Side-chain substitutions in a nanobody modelled against a DJ-1/PfpI domain

The starting design was a nanobody that lay with its CDR3 loop across a largely hydrophobic face of a DJ-1/PfpI domain-containing protein from Eubacteriales. All structures and binding outcomes described here were computed, and none was measured. Residues are numbered sequentially along each chain, not by an antibody convention.

Target sequence, possibly a single domain: MGESDAVRKAILAMNDAGKIVAAVCAAPGVLGKYGLLEGKTACSFPQHEKNLIGATVVREPVVVDGNIVTSRGLGTTMDFGLKLLELLEGKEKSDEIAHKTVYREKN

Starting nanobody: QVQLVETGGGLVQTGGSLRLSCKASGRTGSILITGWFRQAPGKERDFVAKILWSDGTATYADSVKGRFTISRDNASNMVYLLMNNLKPEDTAVYYCAALWAFPLGDGKSVRGLYWGQGTQVTVSS

In silico complex, binder last:
């Protein structure tokens, strides 16, 4: 519980500073409960969508709204990783990795 | 709570060497990846090198392969960039960056991207 409260405070501080806050599956619901999703678009694992308090739920593989990045679950993990890679290293590098892993390519 | 501080920048002649250091501090969570990026005047920020915290696997931009080495010290949360055979085109502000994970229990985590304030590297001809 003490570590849980310390983690909560760290996440709130990160958000207050405008830093990228990213979560996938059930974790976006925790962001919602912490008040970070008010007025934003977001996504999560379907059964946790009710926890996206104050958000407009968008059922896309990855949703970026300001500093908040959310994704849905195991089936969208590659989308989530590629988006984080893009935010860290740029779109060209993310696209290179997507191509090398044949992500969503038909050829 | 999480803070990244770069040191080791400075002025050096072509062919010279510098070692940049990045101290990552935070009482909660853990580092997943640390990397170095650079931004020359009038240019976009470019990837230089990154290292996976779990096993030390390093990746480099083509422009620095063979000249730069990234390394880490798990015990101190330090990451280093050893830059050898420096060229004028290496002149830039160098930024340390980290992907940090904050565990929430039950397999859940929240991730954040953190950037340092940067350290100037100037390579003179």
């Amino acid at each position: 519980m003490g570590e849980s409260d310390a983690v909560r405070k760290a996440i709130l501080a990160m958000n207050d500073a405008g830093k990228i806050v990213a979560a996938v599956c059930a974790a976006p619901g925790v962001l919602g409960k912490y008040g970070l999703l008010e007025g934003k678009t977001a996504c999560s694992f379907p059964q946790h969508e009710k926890n996206l308090i104050g958000a407009t739920v968008v059922r896309e593989p990855v949703v970026v709204d300001g500093n908040i990045v959310t994704s849905r679950g195991l089936g969208t993990t590659m989308d989530f990783g590629l988006k984080l890679l893009e935010l860290l290293e740029g779109k060209e590098k993310s696209d290179e990795i997507a191509h090398k892993t044949v992500y969503r390519e038909k050829n | 709570q999480v803070q990244l501080v770069e040191t080791g920048g400075g002025l050096v002649q072509t062919g010279g060497s510098l070692r940049l250091s990045c101290k990552a501090s935070g009482r909660t969570g853990s580092i997943l990846i640390t990397g170095w990026f650079r931004q020359a005047p009038g240019k976009e920020r470019d990837f230089v090198a990154k290292i996976l915290w779990s096993d030390g696997t390093a990746t480099y931009a083509d422009s620095v392969k063979g000249r730069f080495t990234i390394s880490r010290d798990n015990a101190s949360n330090m990451v280093y960039l050893l830059m050898n055979n420096l060229k004028p085109e290496d002149t830039a502000v160098y930024y340390c960056a980290a992907l940090w994970a904050f565990p929430l229990g039950d397999g859940k985590s929240v991730r954040g991207l953190y950037w340092g304030q940067g350290t100037q590297v100037t390579v003179s001809s």

In CDR3, R111 and L113 formed backbone hydrogen bonds with the target's strand residues A22 and I20, while F102, L104 and V110 rested against target helices. Framework residues F37, F47 and W115 covered the area around target L88 and E89, and K50 in CDR2 formed a salt bridge with E89. Each candidate was built from the current lead, initially this design, and compared with it.

The first candidate was K108R/R111Y in CDR3, where K108 had contacted target A26 and R111 had lain against A22. According to the prediction, the pair made the binder better at holding the target, and it became the current lead. R108 only grazed target A26 and A27, while Y111 kept the backbone bond and reached target F80. An aromatic ring plausibly suited that nonpolar neighbour better than a charged group, although neither substitution was tested alone.

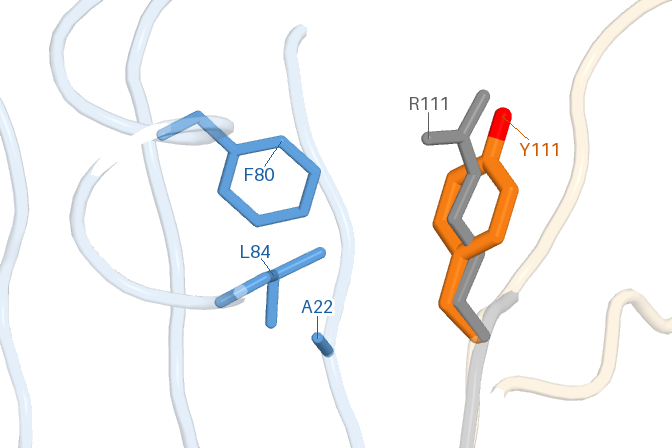
R111Y beside target A22, F80 and L84, with the old side chain gray, the new one orange and target residues blue. Throughout, dashed lines are the polar contacts of just the one model drawn; the text counts only contacts that most of the models share.

K50R/Y111M altered the lysine paired with target E89 and the tyrosine against F80. The computed binding call was a large loss, and no reliable bound structure emerged. Arginine preserves charge but changes the geometry of a salt bridge, and methionine lacks a ring; either could have been responsible.

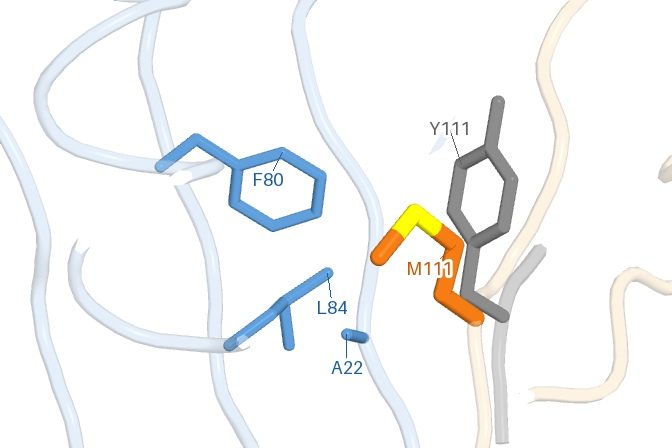
Y111M, overlaid on the earlier pose, with target A22, F80 and L84.

I33L/L99Q changed a CDR1 and a CDR3 residue, neither in steady contact with the target. Swapped into the current lead, the pair boosted predicted binding and was carried forward. L33 and Q99 lightly brushed target L88 and L84, respectively. Binder T28 exchanged target A10 for A6, and R108 settled against A27. These small shifts did not clearly explain the gain.

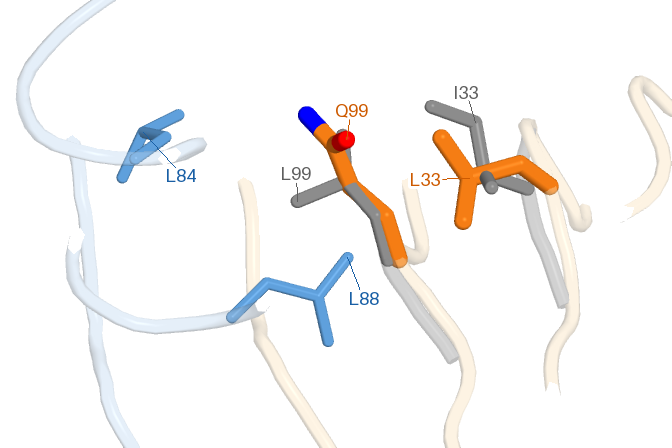
I33L/L99Q with target L84 and L88.

L33P/L113Q replaced the leucine near target L88 and the CDR3 leucine that lay among I20, L87 and L88. The variant's modelled grip was far looser, with no dependable placement on the target. Glutamine would bring a polar amide into a hydrophobic cluster, and proline might have distorted CDR1.

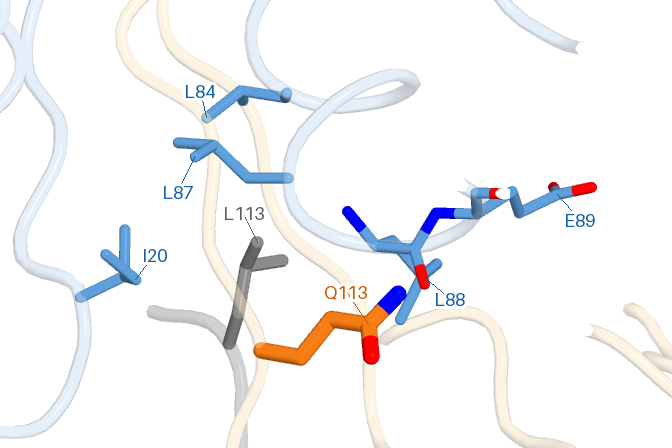
L113Q, overlaid on the earlier pose, near target I20, L87 and L88.

In V110Y/Y114V, the original valine had contacted target I11 and L31, and the tyrosine M14 and K19. Following these substitutions, the binder was predicted to bind much more weakly, and its position became uncertain. Tyrosine may have been too large for the valine's site, though the two effects could not be separated.

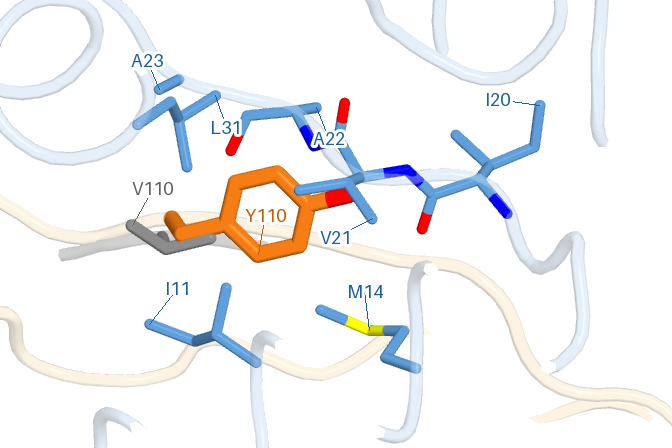
V110Y, overlaid on the earlier pose, near target I11 and L31.

G112P/L113Q involved a glycine that skimmed target M14 and I20, and the leucine hydrogen-bonded to I20. With both applied, expected binding was sharply reduced, and no convincing complex formed. Proline lacks a backbone amide hydrogen and could have disrupted the strand pairing, adding to the likely cost of a polar residue at 113.

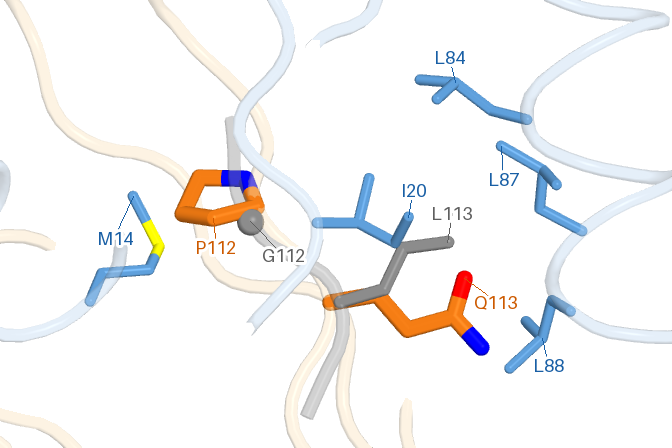
G112P/L113Q, overlaid on the earlier pose, near target M14, I20 and L88.

L104M changed a CDR3 leucine resting on target A27 and V30. The prediction was that it made the binder worse at holding the target. M104 retained V30 but not A27; elsewhere, binder L113 lost target L88 and W115 gained a hydrogen bond to K19. A flexible, unbranched chain probably filled this site less well than a compact, branched one.

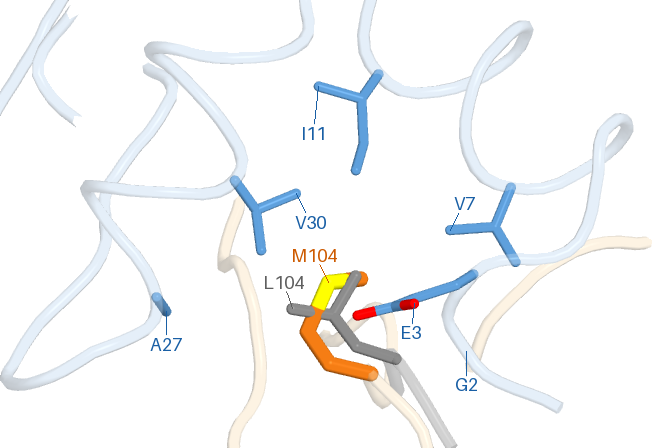
L104M with target V7, I11, A27 and V30.

G112W/Y114Q replaced the glycine close to target M14 and I20 and the tyrosine against M14 and K19. The predicted call was a heavy loss, without a credible binding arrangement. Tryptophan probably found no room where the loop ran so near the target, although the glutamine may also have contributed.

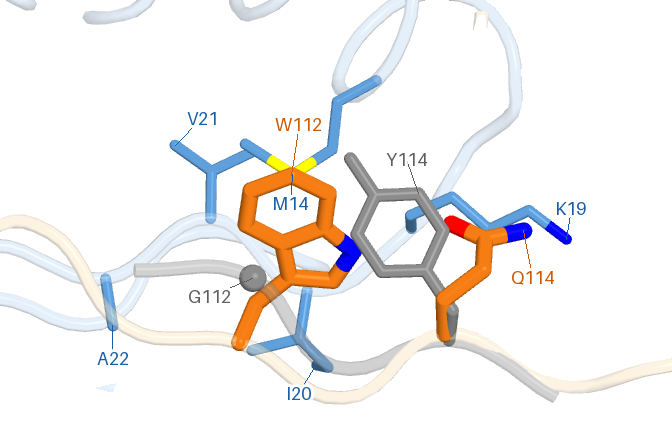
G112W/Y114Q, overlaid on the earlier pose, near target M14, K19 and I20.

S109N/Y111N altered a CDR3 serine in marginal contact with target A27 and the tyrosine against A22 and F80. Introduced into the current lead, the pair severely impaired modelled binding and left the complex ill defined. A short, polar asparagine seemed a poor replacement for the ring beside F80, but its share of the loss was unknown.

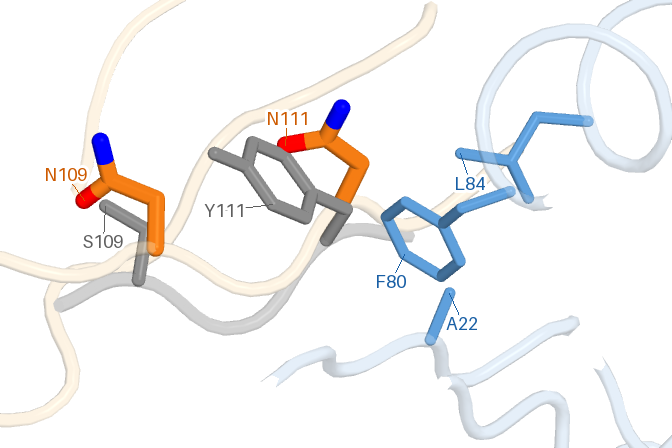
S109N/Y111N, overlaid on the earlier pose, with target A22, F80 and L84.

L104V/G112F shortened the leucine on target A27 and V30 and enlarged the glycine near M14 and I20. The predicted grip was much looser, and no pose could be trusted. Crowding at 112 was again a plausible cause, perhaps compounded by the shorter reach of valine.

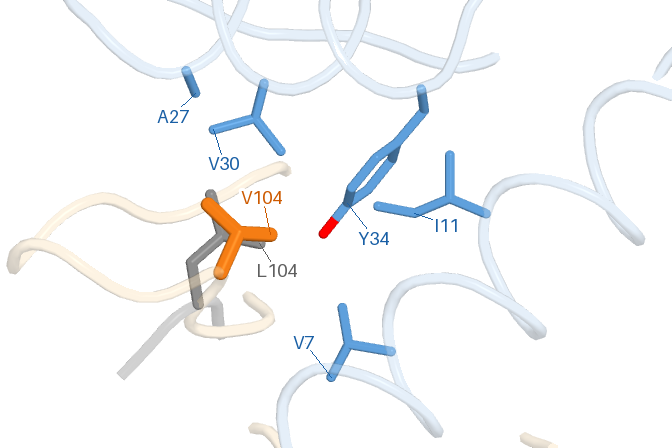
L104V with target A27, V30 and Y34.

Y111L changed only the tyrosine contacting target A22 and F80. Following this substitution, the binder was expected to bind more weakly. L111 kept both the backbone bond and the F80 contact, but binder L113 lost target L88. Hydrophobicity alone thus appeared insufficient at 111, where a broad ring may have seated the loop better.

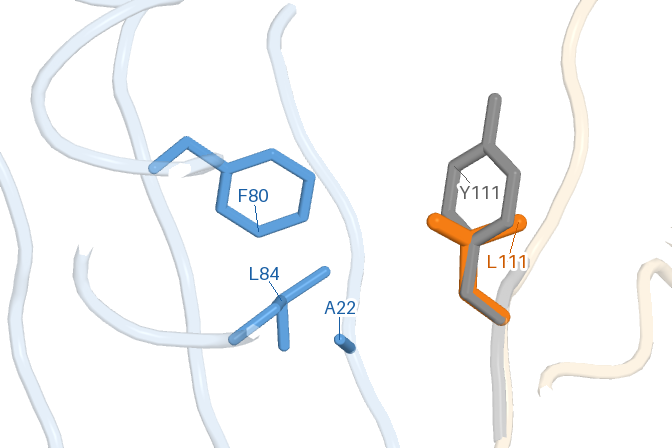
Y111L with target A22, F80 and L84.

Y114A removed the ring that had lain against target M14 and K19. With it applied, predicted binding was enhanced, and this candidate became the current lead. A114 kept only K19, but binder V2 and W100 now reached target M14; T28 regained A10, while R108 lost A27. The tyrosine may have been keeping other nonpolar groups away from M14. The earlier valine and glutamine at 114 had each been paired with another substitution, so they did not show that the ring was needed.

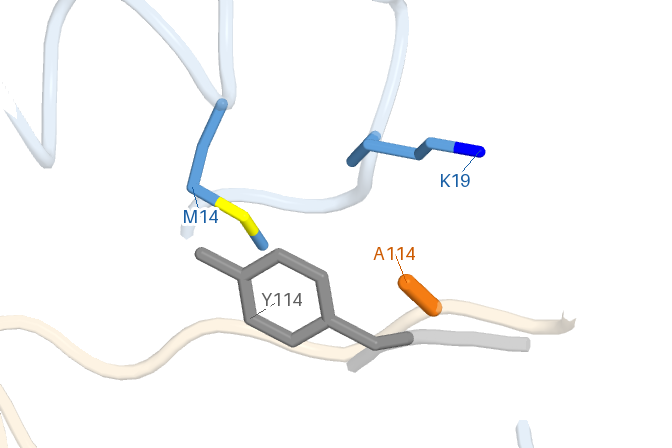
Y114A with target M14 and K19.

R108K/Y111N changed the arginine on target A26 and the tyrosine on F80. According to the prediction, the binder became far worse at holding the target, with no settled orientation. Because lysine at 108 had been compatible with the starting complex, the asparagine was the likelier cause.

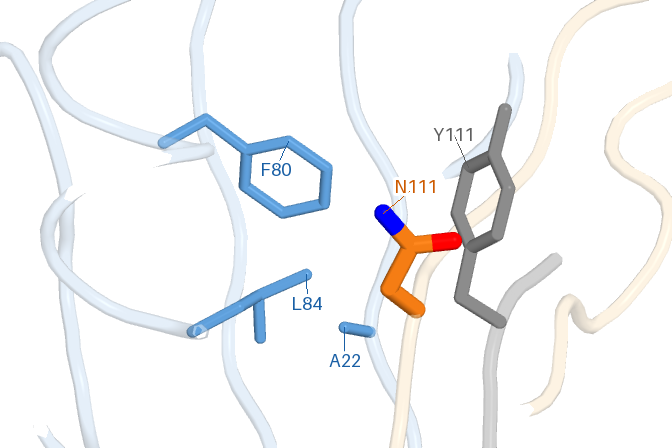
Y111N, overlaid on the earlier pose, with target A22, F80 and L84.

L104I exchanged the leucine on target A27 and V30 for its isomer. The computed call was essentially no change, and leucine was retained. I104 preserved both contacts, consistent with a site suited to a branched hydrophobic side chain of this size.

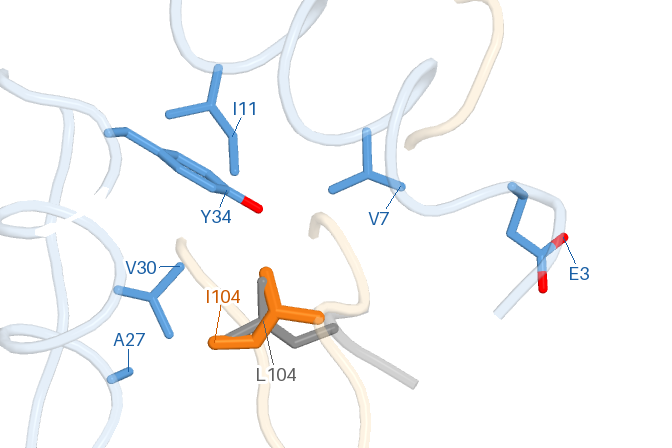
L104I with target A27, V30 and Y34.

L33I/L104S restored the original residue near target L88 and replaced the leucine on A27 and V30. Placed in the current lead, the pair greatly impaired predicted binding, and no reliable complex was obtained. Isoleucine at 33 had been tolerated earlier, which pointed to the small, polar serine leaving a hydrophobic patch uncovered.

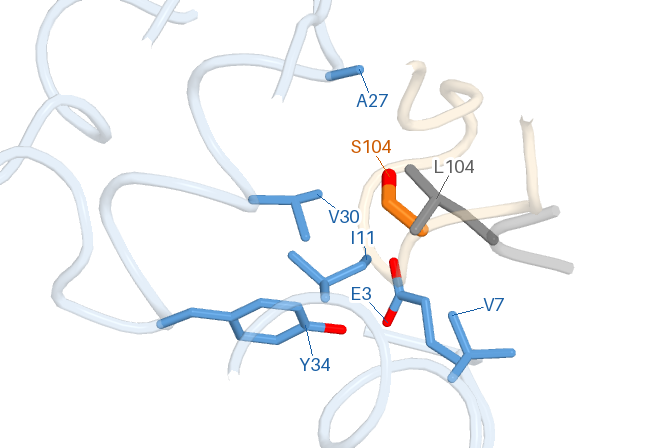
L104S, overlaid on the earlier pose, near target A27 and V30.

T28D/R108G altered the CDR1 threonine against target A6, V7 and A10 and the arginine on A26. The modelled grip was about as tight as before, and the lead was unchanged. D28 kept only A6, and G108 made no steady contact. Both positions therefore seemed peripheral, unless opposing effects had cancelled.

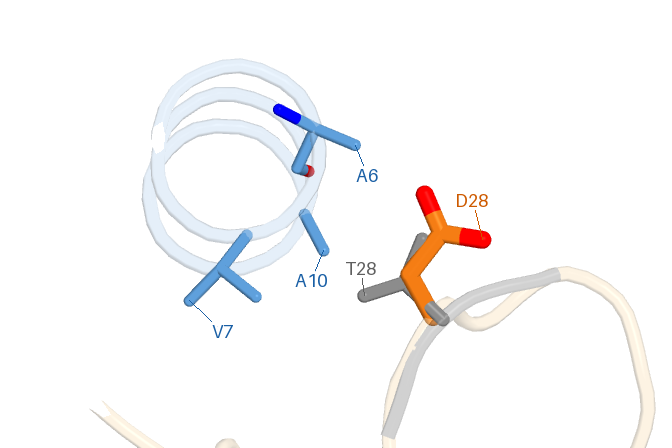
T28D with target A6, V7 and A10.

Y111L/L113M changed both residues bonded to the target strand, whose side chains met target F80 and the I20, L87 and L88 cluster. Following these substitutions, predicted binding was far weaker and the pose was unresolved. Y111L alone had cost less in an earlier lead, suggesting that methionine at 113 added to the damage despite being hydrophobic.

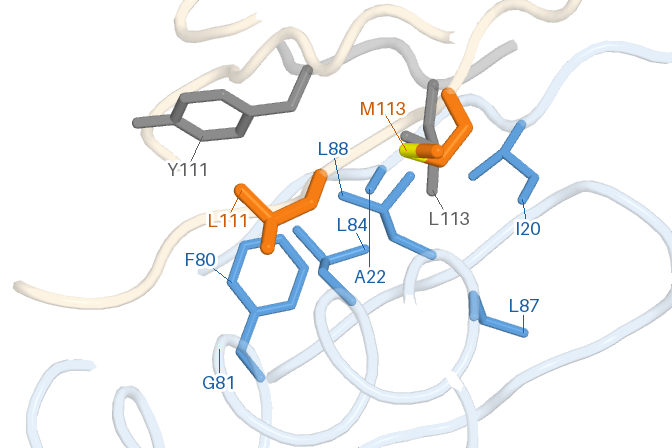
Y111L/L113M, overlaid on the earlier pose, near target I20, F80, L87 and L88.

L33D/R108Y replaced the leucine at the edge of target L88 and the arginine on A26. With the pair applied, expected binding was reduced. Y108 contacted target C25 and A26, but D33 made no steady contact, and binder L113 lost target L87 and L88. A charge near that hydrophobic cluster may have unsettled it, though a role for the tyrosine could not be excluded.

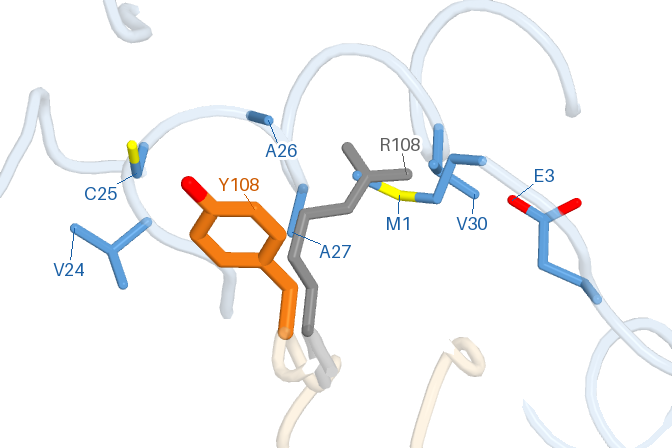
R108Y with target C25, A26 and A27.

G112L added a side chain where glycine had just reached target M14 and I20. The prediction was a binder much worse at holding the target. L112 contacted M14, but binder W100 and F102 both lost that residue, and L113 lost target L87. The leucine apparently displaced more useful packing, in keeping with the large predicted losses in every candidate that replaced this glycine.

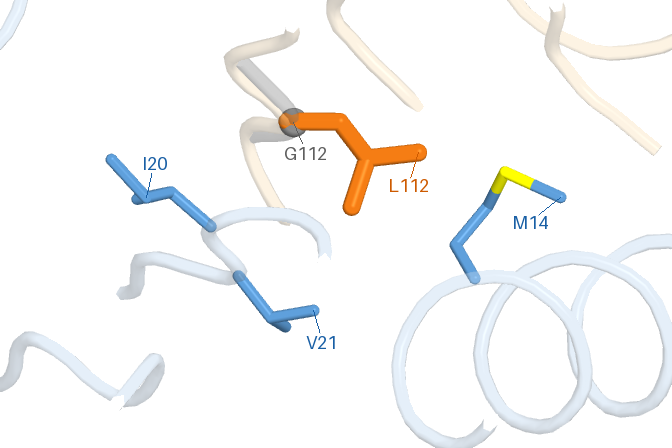
G112L with target M14, I20 and V21.

The best design overall carried I33L/L99Q/K108R/R111Y/Y114A. It had a confidently modelled interface and was predicted to bind far better than the starting nanobody.

Its sequence was: QVQLVETGGGLVQTGGSLRLSCKASGRTGSILLTGWFRQAPGKERDFVAKILWSDGTATYADSVKGRFTISRDNASNMVYLLMNNLKPEDTAVYYCAAQWAFPLGDGRSVYGLAWGQGTQVTVSS

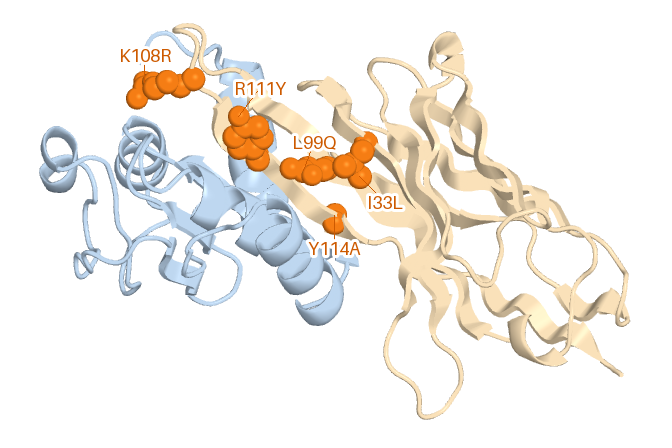
The final complex, with the target pale blue, the binder pale orange and side chains differing from the start as orange spheres.

For this target, the predictions favored a CDR3 paired through its backbone with target I20 and A22, with closely fitted side chains along the paired segment. These were tyrosine at binder position 111 against target F80, glycine at 112, and leucine at 113 among target I20, L87 and L88. Alanine was preferred to tyrosine at 114, apparently opening target M14 to binder V2 and W100 alongside F102, and leucine or isoleucine suited 104 against target A27 and V30. The best design also kept V110 against target I11 and L31, the framework aromatics around L88 and E89, and the K50 salt bridge, although none was tested alone. Positions 28 and 108 appeared more tolerant.

The predictions argued most directly against a larger residue at 112, leucine at 111 and methionine at 104. Evidence from paired substitutions also disfavored small polar residues at 104 and 111, glutamine or methionine at 113, bulk at 110, and proline or aspartate at 33.